Mutations in a minibinder against a CPCC domain protein

The target was the cysteine-rich CPCC domain-containing protein from a Clostridiales bacterium.

Target sequence: MNIGIECPVCGRDKFEDFSDLDSCSVCGWKINVVQYDDHDYSNGNNALSVNECKLEWSLLNNEKTKDTAQKLKSEFTEAMHGLRREFREKGRIKSGMTCDEIRQREIKEREGYVERLEELNKA

Starting binder sequence: SRYEFYKQAIRHYIQSEDFSEEIKEKLREILERIDSFEPSSEEMKEIKKLLNSLQDFLRLVHQ

In silico complex, binder last:
């Protein structure tokens, strides 16, 4: 029985297979077999792991936390776009690979963002 | 099994017109290895990095 691949973050959309190049129409999670299999795998096509995306999603959908979560997400997204822009200007995006320096900065941005989400969740 | 989703994805990539035969041959070797015996955790880390890179490449090519 193969009725598609349910989005592991929100459960509200399905992909046909792992060659699908779309994002979840509800939560934006990009299909990726590695992250689908390993829910703690960070720094893939989705910077956040599936479990981290679930945390983010829950905070964005909670009336007490949604405004703060959106602000944190906007700051994180802007920082990541800046790093991706820097990588593209250095010409490495054509290989589909990030240079080690920019990748380490992306990892640090993700770690800080997740820490702030975890702090918000405790409150 | 645990690796069925990986094998499904690898089979799809092997059929893709976007990858070179060199990449496809590497993928066939990985598929045979997964079918024959369980990869070590170190081998799995390298397989995950490769698959993630290929998925990212496909997304960029089709934008």
């Amino acid at each position: 029985m193969n009725i598609g691949i349910e989005c592991p973050v929100c459960g509200r959309d399905k992909f046909e297979d792992f060659s699908d190049l779309d994002s979840c129409s509800v939560c934006g999670w990009k299909i990726n077999v590695v992250q689908y299999d390993d829910h703690d795998y960070s720094n893939g096509n989705n910077a956040l792991s599936v479990n981290e995306c679930k945390l983010e999603w829950s905070l964005l959908n909670n009336e007490k936390t949604k405004d703060t979560a959106q602000k944190l997400k906007s700051e994180f997204t802007e920082a990541m776009h800046g790093l991706r822009r820097e990588f593209r200007e250095k010409g490495r995006i054509k290989s589909g690979m990030t240079c080690d320096e920019i990748r380490q900065r992306e990892i640090k941005e993700r770690e800080g963002y997740v820490e702030r989400l975890e702090e918000l969740n405790k409150a | 099994s645990r690796y069925e989703f990986y094998k499904q994805a690898i089979r799809h990539y092997i059929q893709s017109e976007d990858f070179s035969e060199e990449i496809k041959e590497k993928l066939r070797e990985i598929l045979e290895r997964i079918d024959s015996f369980e990869p070590s955790s170190e081998e799995m880390k390298e397989i995950k990095k490769l698959l993630n890179s290929l998925q990212d490449f496909l997304r960029l090519v089709h934008q």

All structures and outcomes described here were computed predictions, and none was confirmed by experiment.

1. The first round applied Phe5Leu + Asn52Lys to the starting binder, the initial baseline. Phe5, in helix 1, lay against target Phe18 and Tyr36, while Asn52, in helix 3, touched target Gly44 and hydrogen-bonded to Asn32 and the Asn45 backbone. Predicted binding was far weaker. The variant could not be placed reliably, leaving the responsible mutation unclear.

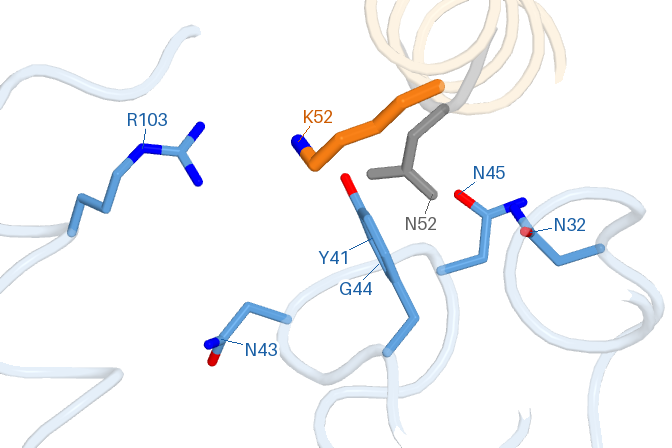
Asn52Lys is shown near target Asn32, Gly44 and Asn45, with the old side chain gray, the new one orange and target residues blue. The close-ups each come from a single predicted structure, whose polar contacts are dashed; some don't hold up in repeat predictions, and the text doesn't count them.

2. Gln8Arg + Lys48Phe came next. Binder Gln8 had only grazed target Ile5, Asp17 and Phe18, whereas Lys48 rested on target Val34 and Tyr41 and formed a salt bridge with Asp38. The pair was predicted to impair binding severely. No dependable pose emerged, but phenylalanine cannot pair with an aspartate's charge, which may have contributed.

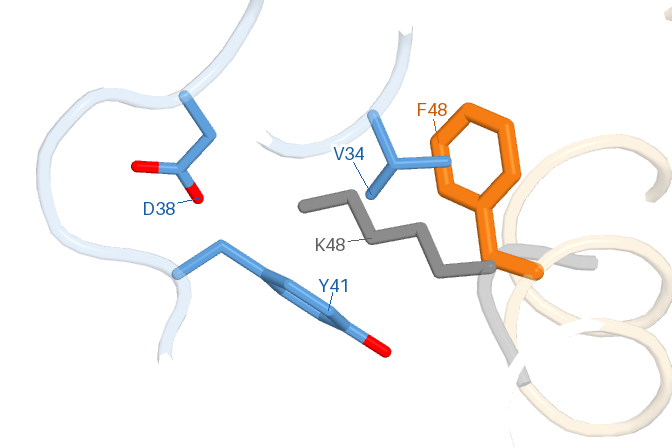
Lys48Phe is shown with target Val34, Asp38 and Tyr41.

3. Lys48Glu + Leu58Met reversed the charge facing target Asp38 and replaced a leucine lying against target Leu21. This variant came out far behind in the prediction. Its contacts were uncertain, although repulsion between binder Glu48 and target Asp38 was a plausible cause.

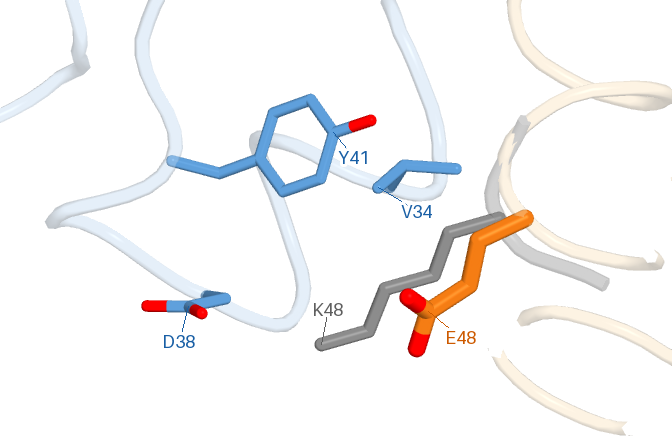
Lys48Glu appears beside target Val34, Asp38 and Tyr41.

4. Phe5Tyr + Lys48Ile added a hydroxyl to the ring contacting target Phe18 and Tyr36 and removed the lysine paired with target Asp38. The design was predicted to bind more weakly. Without a trustworthy pose, any cost of the hydroxyl could not be separated from that of the lost charge.

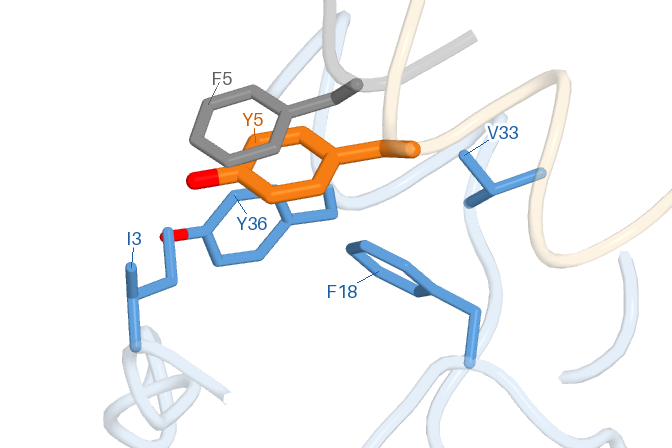
Phe5Tyr is shown among target Ile3, Phe18, Val33 and Tyr36.

5. Arg2Lys + Lys48Leu altered a helix 1 arginine that brushed target Asp37, along with the lysine spanning target Val34, Asp38 and Tyr41. Binding was predicted to be much weaker, and the binder's placement was unresolved. Since Arg2Lys was conservative and peripheral, the likelier explanation was that a hydrophobic side chain could not substitute for Lys48.

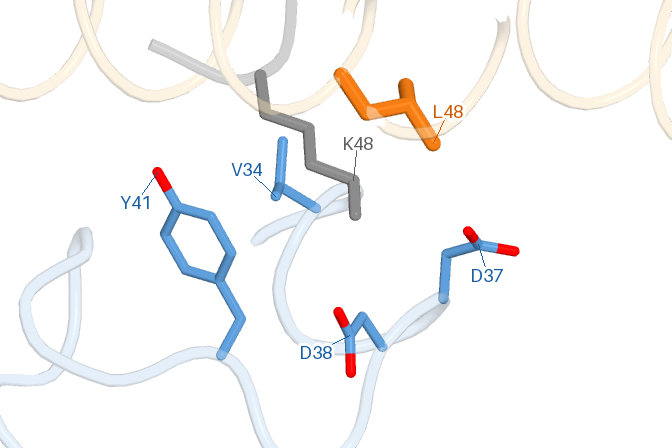
Lys48Leu is shown with target Val34, Asp37, Asp38 and Tyr41.

6. Arg2Glu + Gln55Tyr changed the same arginine near target Asp37 and a helix 3 glutamine resting on target Asn45. The pair came out behind in the prediction. Glu2 still grazed Asp37, while Tyr55 touched target Ile31, Asn32, Val33 and Asn45 and hydrogen-bonded to the Phe18 backbone. These added contacts did not explain the loss, which might have reflected like charges near Asp37 or the cost of accommodating a ring.

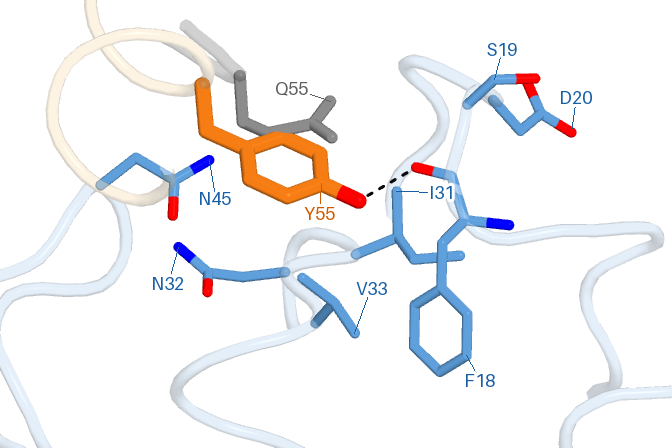
Gln55Tyr appears among target Phe18, Ile31, Asn32, Val33 and Asn45.

7. Near the end of helix 3, Arg59Glu + Leu60Ser replaced residues that touched target Lys30 and Ile93, respectively. Predicted binding was essentially unchanged, and the baseline was retained. Glu59 formed a salt bridge with Lys30, while Ser60 made no lasting contact, so better charge pairing may have offset lost hydrophobic packing.

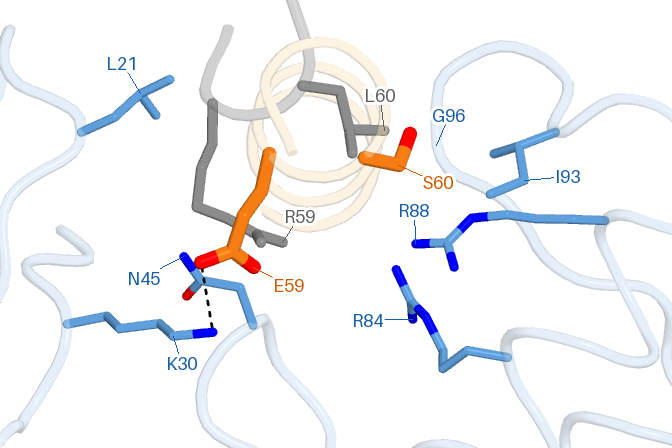
Arg59Glu + Leu60Ser is shown with target Lys30, Arg84, Arg88 and Ile93.

8. Lys48Tyr + Asp56Glu involved two helix 3 residues that formed salt bridges, Lys48 with target Asp38 and Asp56 with target Arg84. The variant was predicted to bind far more weakly and had no reliable pose. Glutamate preserved the charge at position 56, so suspicion fell more on position 48, although the longer acid could also have fitted poorly.

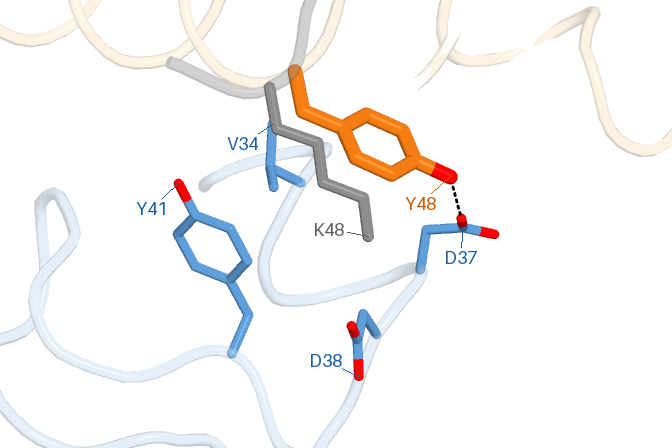
Lys48Tyr appears beside target Val34, Asp37, Asp38 and Tyr41.

9. Gln8Asp + Leu58Thr exchanged the glutamine skimming target Ile5, Asp17 and Phe18 and the leucine against target Leu21. Together they were predicted to impair binding. Asp8 had no persistent partner, while Thr58 still reached Leu21. An acid near Asp17 may have been unfavorable, or the smaller threonine may have covered Leu21 less well.

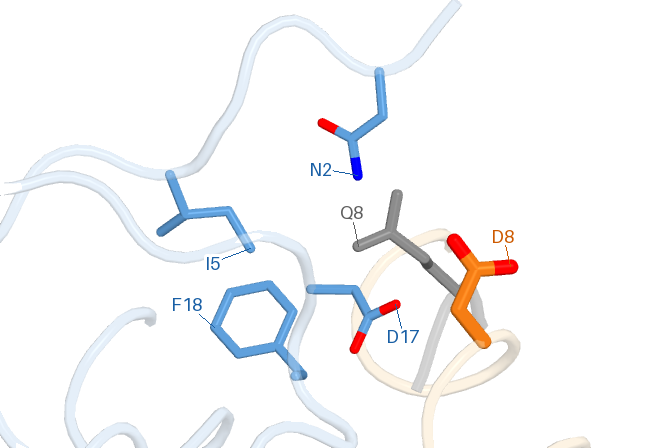
Gln8Asp is shown near target Asn2, Ile5, Asp17 and Phe18.

10. Lys49Glu + Asn52Asp put acids in place of a helix 3 lysine that skirted target Tyr41 and the asparagine engaging target Asn32, Gly44 and Asn45. The prediction was about level with the baseline, and neither mutation was kept. Both residues retained their predecessors' contacts, suggesting that the similarly shaped aspartate could serve this target loop much as asparagine did.

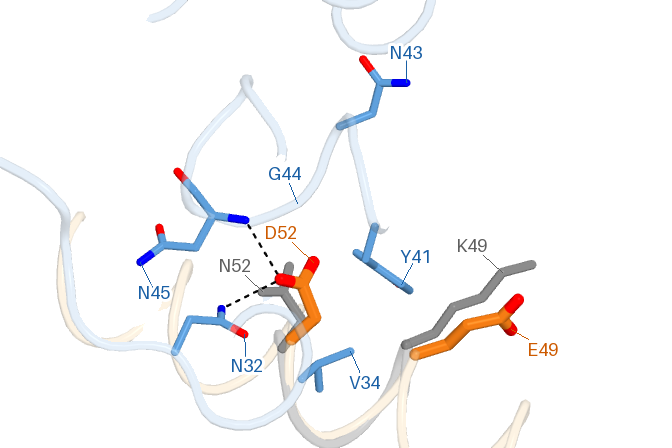
Lys49Glu + Asn52Asp is shown with target Asn32, Tyr41, Gly44 and Asn45.

11. Tyr6Asn + Lys48Leu replaced a helix 1 tyrosine that lay against target Val34 and Asp37, hydrogen-bonding to the latter, and the lysine bridging to target Asp38. Predicted binding was much weaker. No pose was dependable, perhaps because both side chains covering Val34 and bonding to the nearby acids had been exchanged at once.

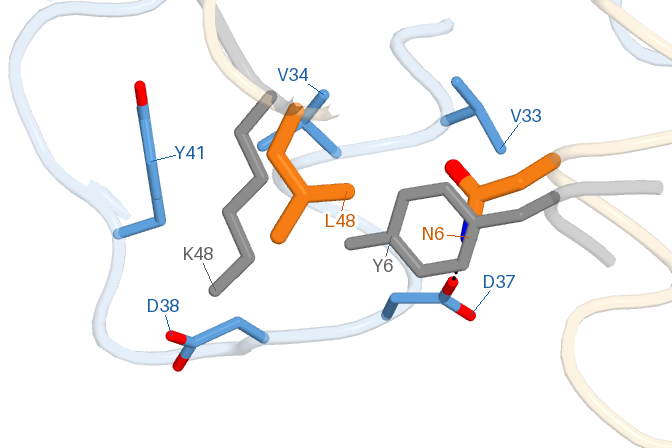
Tyr6Asn + Lys48Leu appears with target Val34, Asp37, Asp38 and Tyr41.

12. Lys49Glu + Arg59Asp reversed the charges of the residues grazing target Tyr41 and resting on target Lys30. The design was predicted to bind more tightly and became the baseline. Glu49 remained peripheral, while Asp59 formed a salt bridge with Lys30 and touched target Asn45. Binder Asn52 shifted from target Gly44 and Asn45 to Tyr41 and the Asn43 backbone, binder Lys48 left Tyr41, and binder His12 gained a hydrogen bond to the target's Ser19 backbone. Charge pairing with Lys30 probably helped, though neither mutation was tested alone.

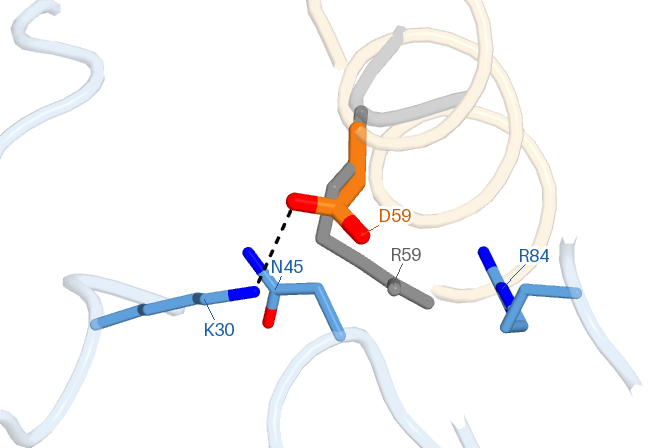
Arg59Asp is shown with target Lys30, Asn45 and Arg84, with the old binder superimposed on the new pose.

13. Gln8Ile + Asn52Val was applied to this baseline, in which Gln8 touched target Asp17 and hydrogen-bonded to the Phe18 backbone, and Asn52 engaged target Tyr41 and Asn43. Predicted binding held steady, and the baseline stood. Ile8 only brushed Phe18, while Val52 met target Val34, Tyr41 and Gly44 and bonded through its backbone to Asn45. Binder Lys48 regained Tyr41, but binder Asp56 and Leu60 lost target Arg84, and binder Asp59 lost Asn45. New packing may have balanced the lost polar interactions.

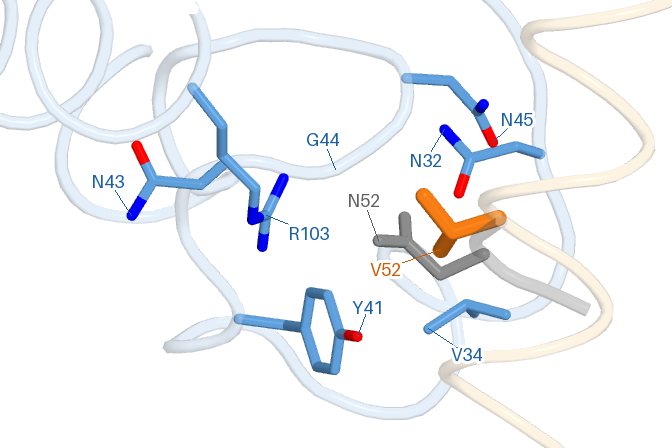
Asn52Val appears among target Val34, Tyr41, Gly44 and Asn45.

14. Leu51Thr + Gln55Ser shortened two helix 3 side chains. Leu51 had skimmed target Val33 and Val34, while Gln55 touched target Asn32 and hydrogen-bonded to the Ile31 backbone. The variant came out behind in the prediction. Thr51 settled against Val34, Ser55 scarcely reached target Asn32 and Asn45, and binder Arg2 lost its contact with target Asp37. Serine may have been too short to maintain the backbone bond.

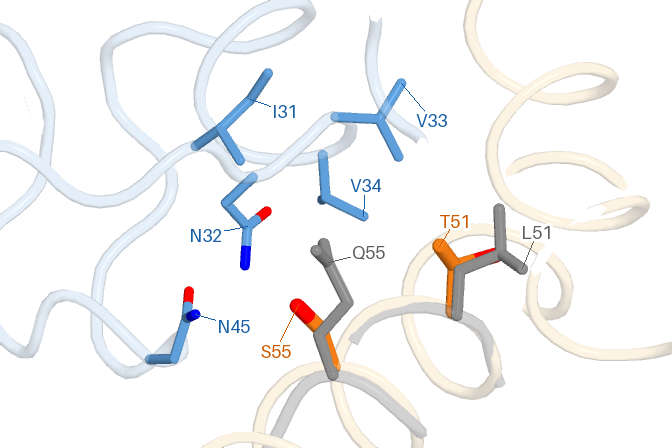
Leu51Thr + Gln55Ser is shown with target Ile31, Asn32, Val33, Val34 and Asn45.

15. Phe5Glu + Asn52His replaced the ring lying on target Ile5, Phe18 and Tyr36 and the asparagine beside target Tyr41 and Asn43. Weaker binding was predicted. Glu5 kept only Phe18, and binder His12 lost its bond to target Ser19. His52 touched target Tyr41, Asn43 and Gly44, bonding to the backbones of the latter two. Placing a charge on the hydrophobic patch seemed the likelier liability.

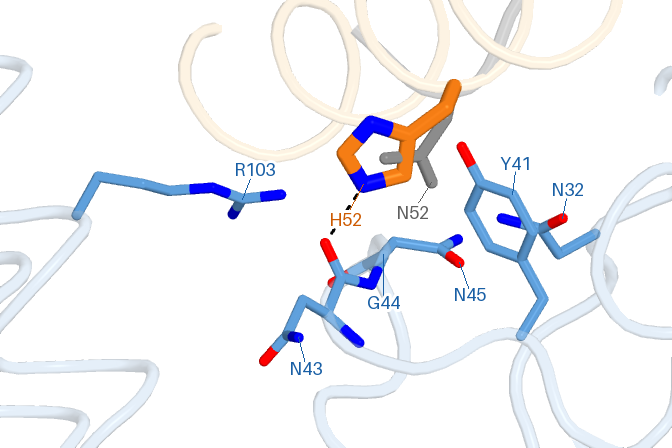
Asn52His appears beside target Tyr41, Asn43 and Gly44.

16. Phe5Ile + Glu49Pro changed the same ring on target Ile5, Phe18 and Tyr36 and the glutamate at the edge of target Tyr41. The pair was predicted to improve binding greatly and was carried forward. Binder Ile5 nestled against target Phe18, Val33 and Tyr36, while Pro49 still only grazed Tyr41. Binder Lys48, Gln55 and Asp56 gained packing against target Tyr41, Ile31 and Asn45, respectively. The branched isoleucine may have fitted the patch better, or proline may have adjusted helix 3, but their contributions could not be separated.

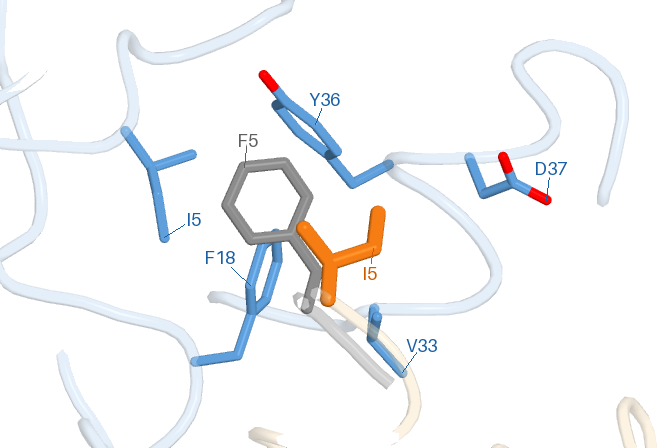
Phe5Ile is shown among target Ile5, Phe18, Val33 and Tyr36.

17. Glu4Ala + Tyr13Phe altered two helix 1 residues without stable target contacts. Predicted binding was about the same, and the mutations were not adopted. Neither new residue engaged the target, which probably explained the result, although binder Leu60 lost its contact with target Arg88.

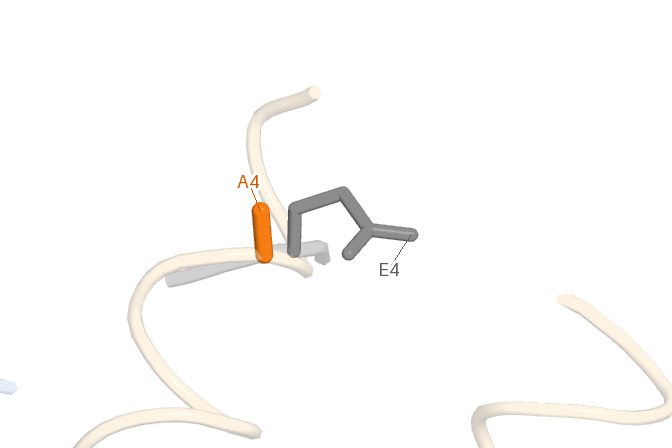
Glu4Ala is shown with no target residue close enough to be drawn.

The best design was the baseline from round 16. It differed from the start by Phe5Ile + Lys49Pro + Arg59Asp, had a confidently modelled interface and was predicted to bind far more tightly.

Final binder sequence: SRYEIYKQAIRHYIQSEDFSEEIKEKLREILERIDSFEPSSEEMKEIKPLLNSLQDFLDLVHQ

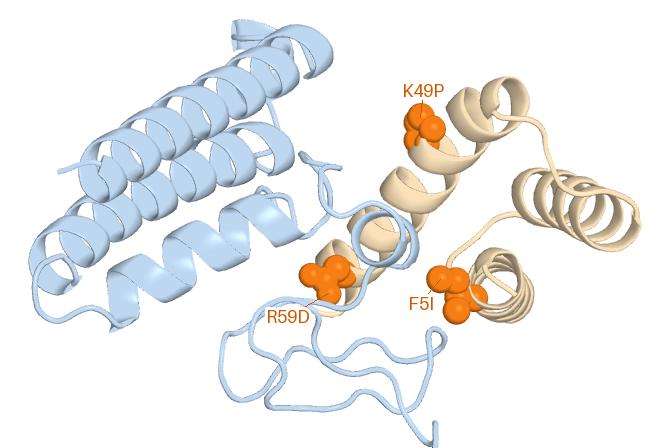
The final complex is shown with the target pale blue, the binder pale orange and the side chains that differ from the start as orange spheres.

On binder helix 1, the predictions favored a hydrophobic residue at position 5 against target Phe18, Val33 and Tyr36, with isoleucine faring best when accompanied by Pro49. Beside it, binder Tyr6 covered target Val33 and Val34 and joined binder Arg2 in engaging target Asp37. On helix 3, they favored Lys48 opposite target Asp38, Gln55 reaching target Ile31 and Asn32, and aspartates at 56 and 59 facing target Arg84 and Lys30. Position 52 tolerated the compact aspartate and valine as well as asparagine.

The clearest change to avoid was replacing Lys48, since every variant lacking it was predicted to bind more weakly. Designs with an acid at position 2, 5 or 8, a larger residue at 52, tyrosine or serine at 55, or threonine at 58 also fell behind. Because all mutations came in pairs, these preferences at individual positions remained inferences.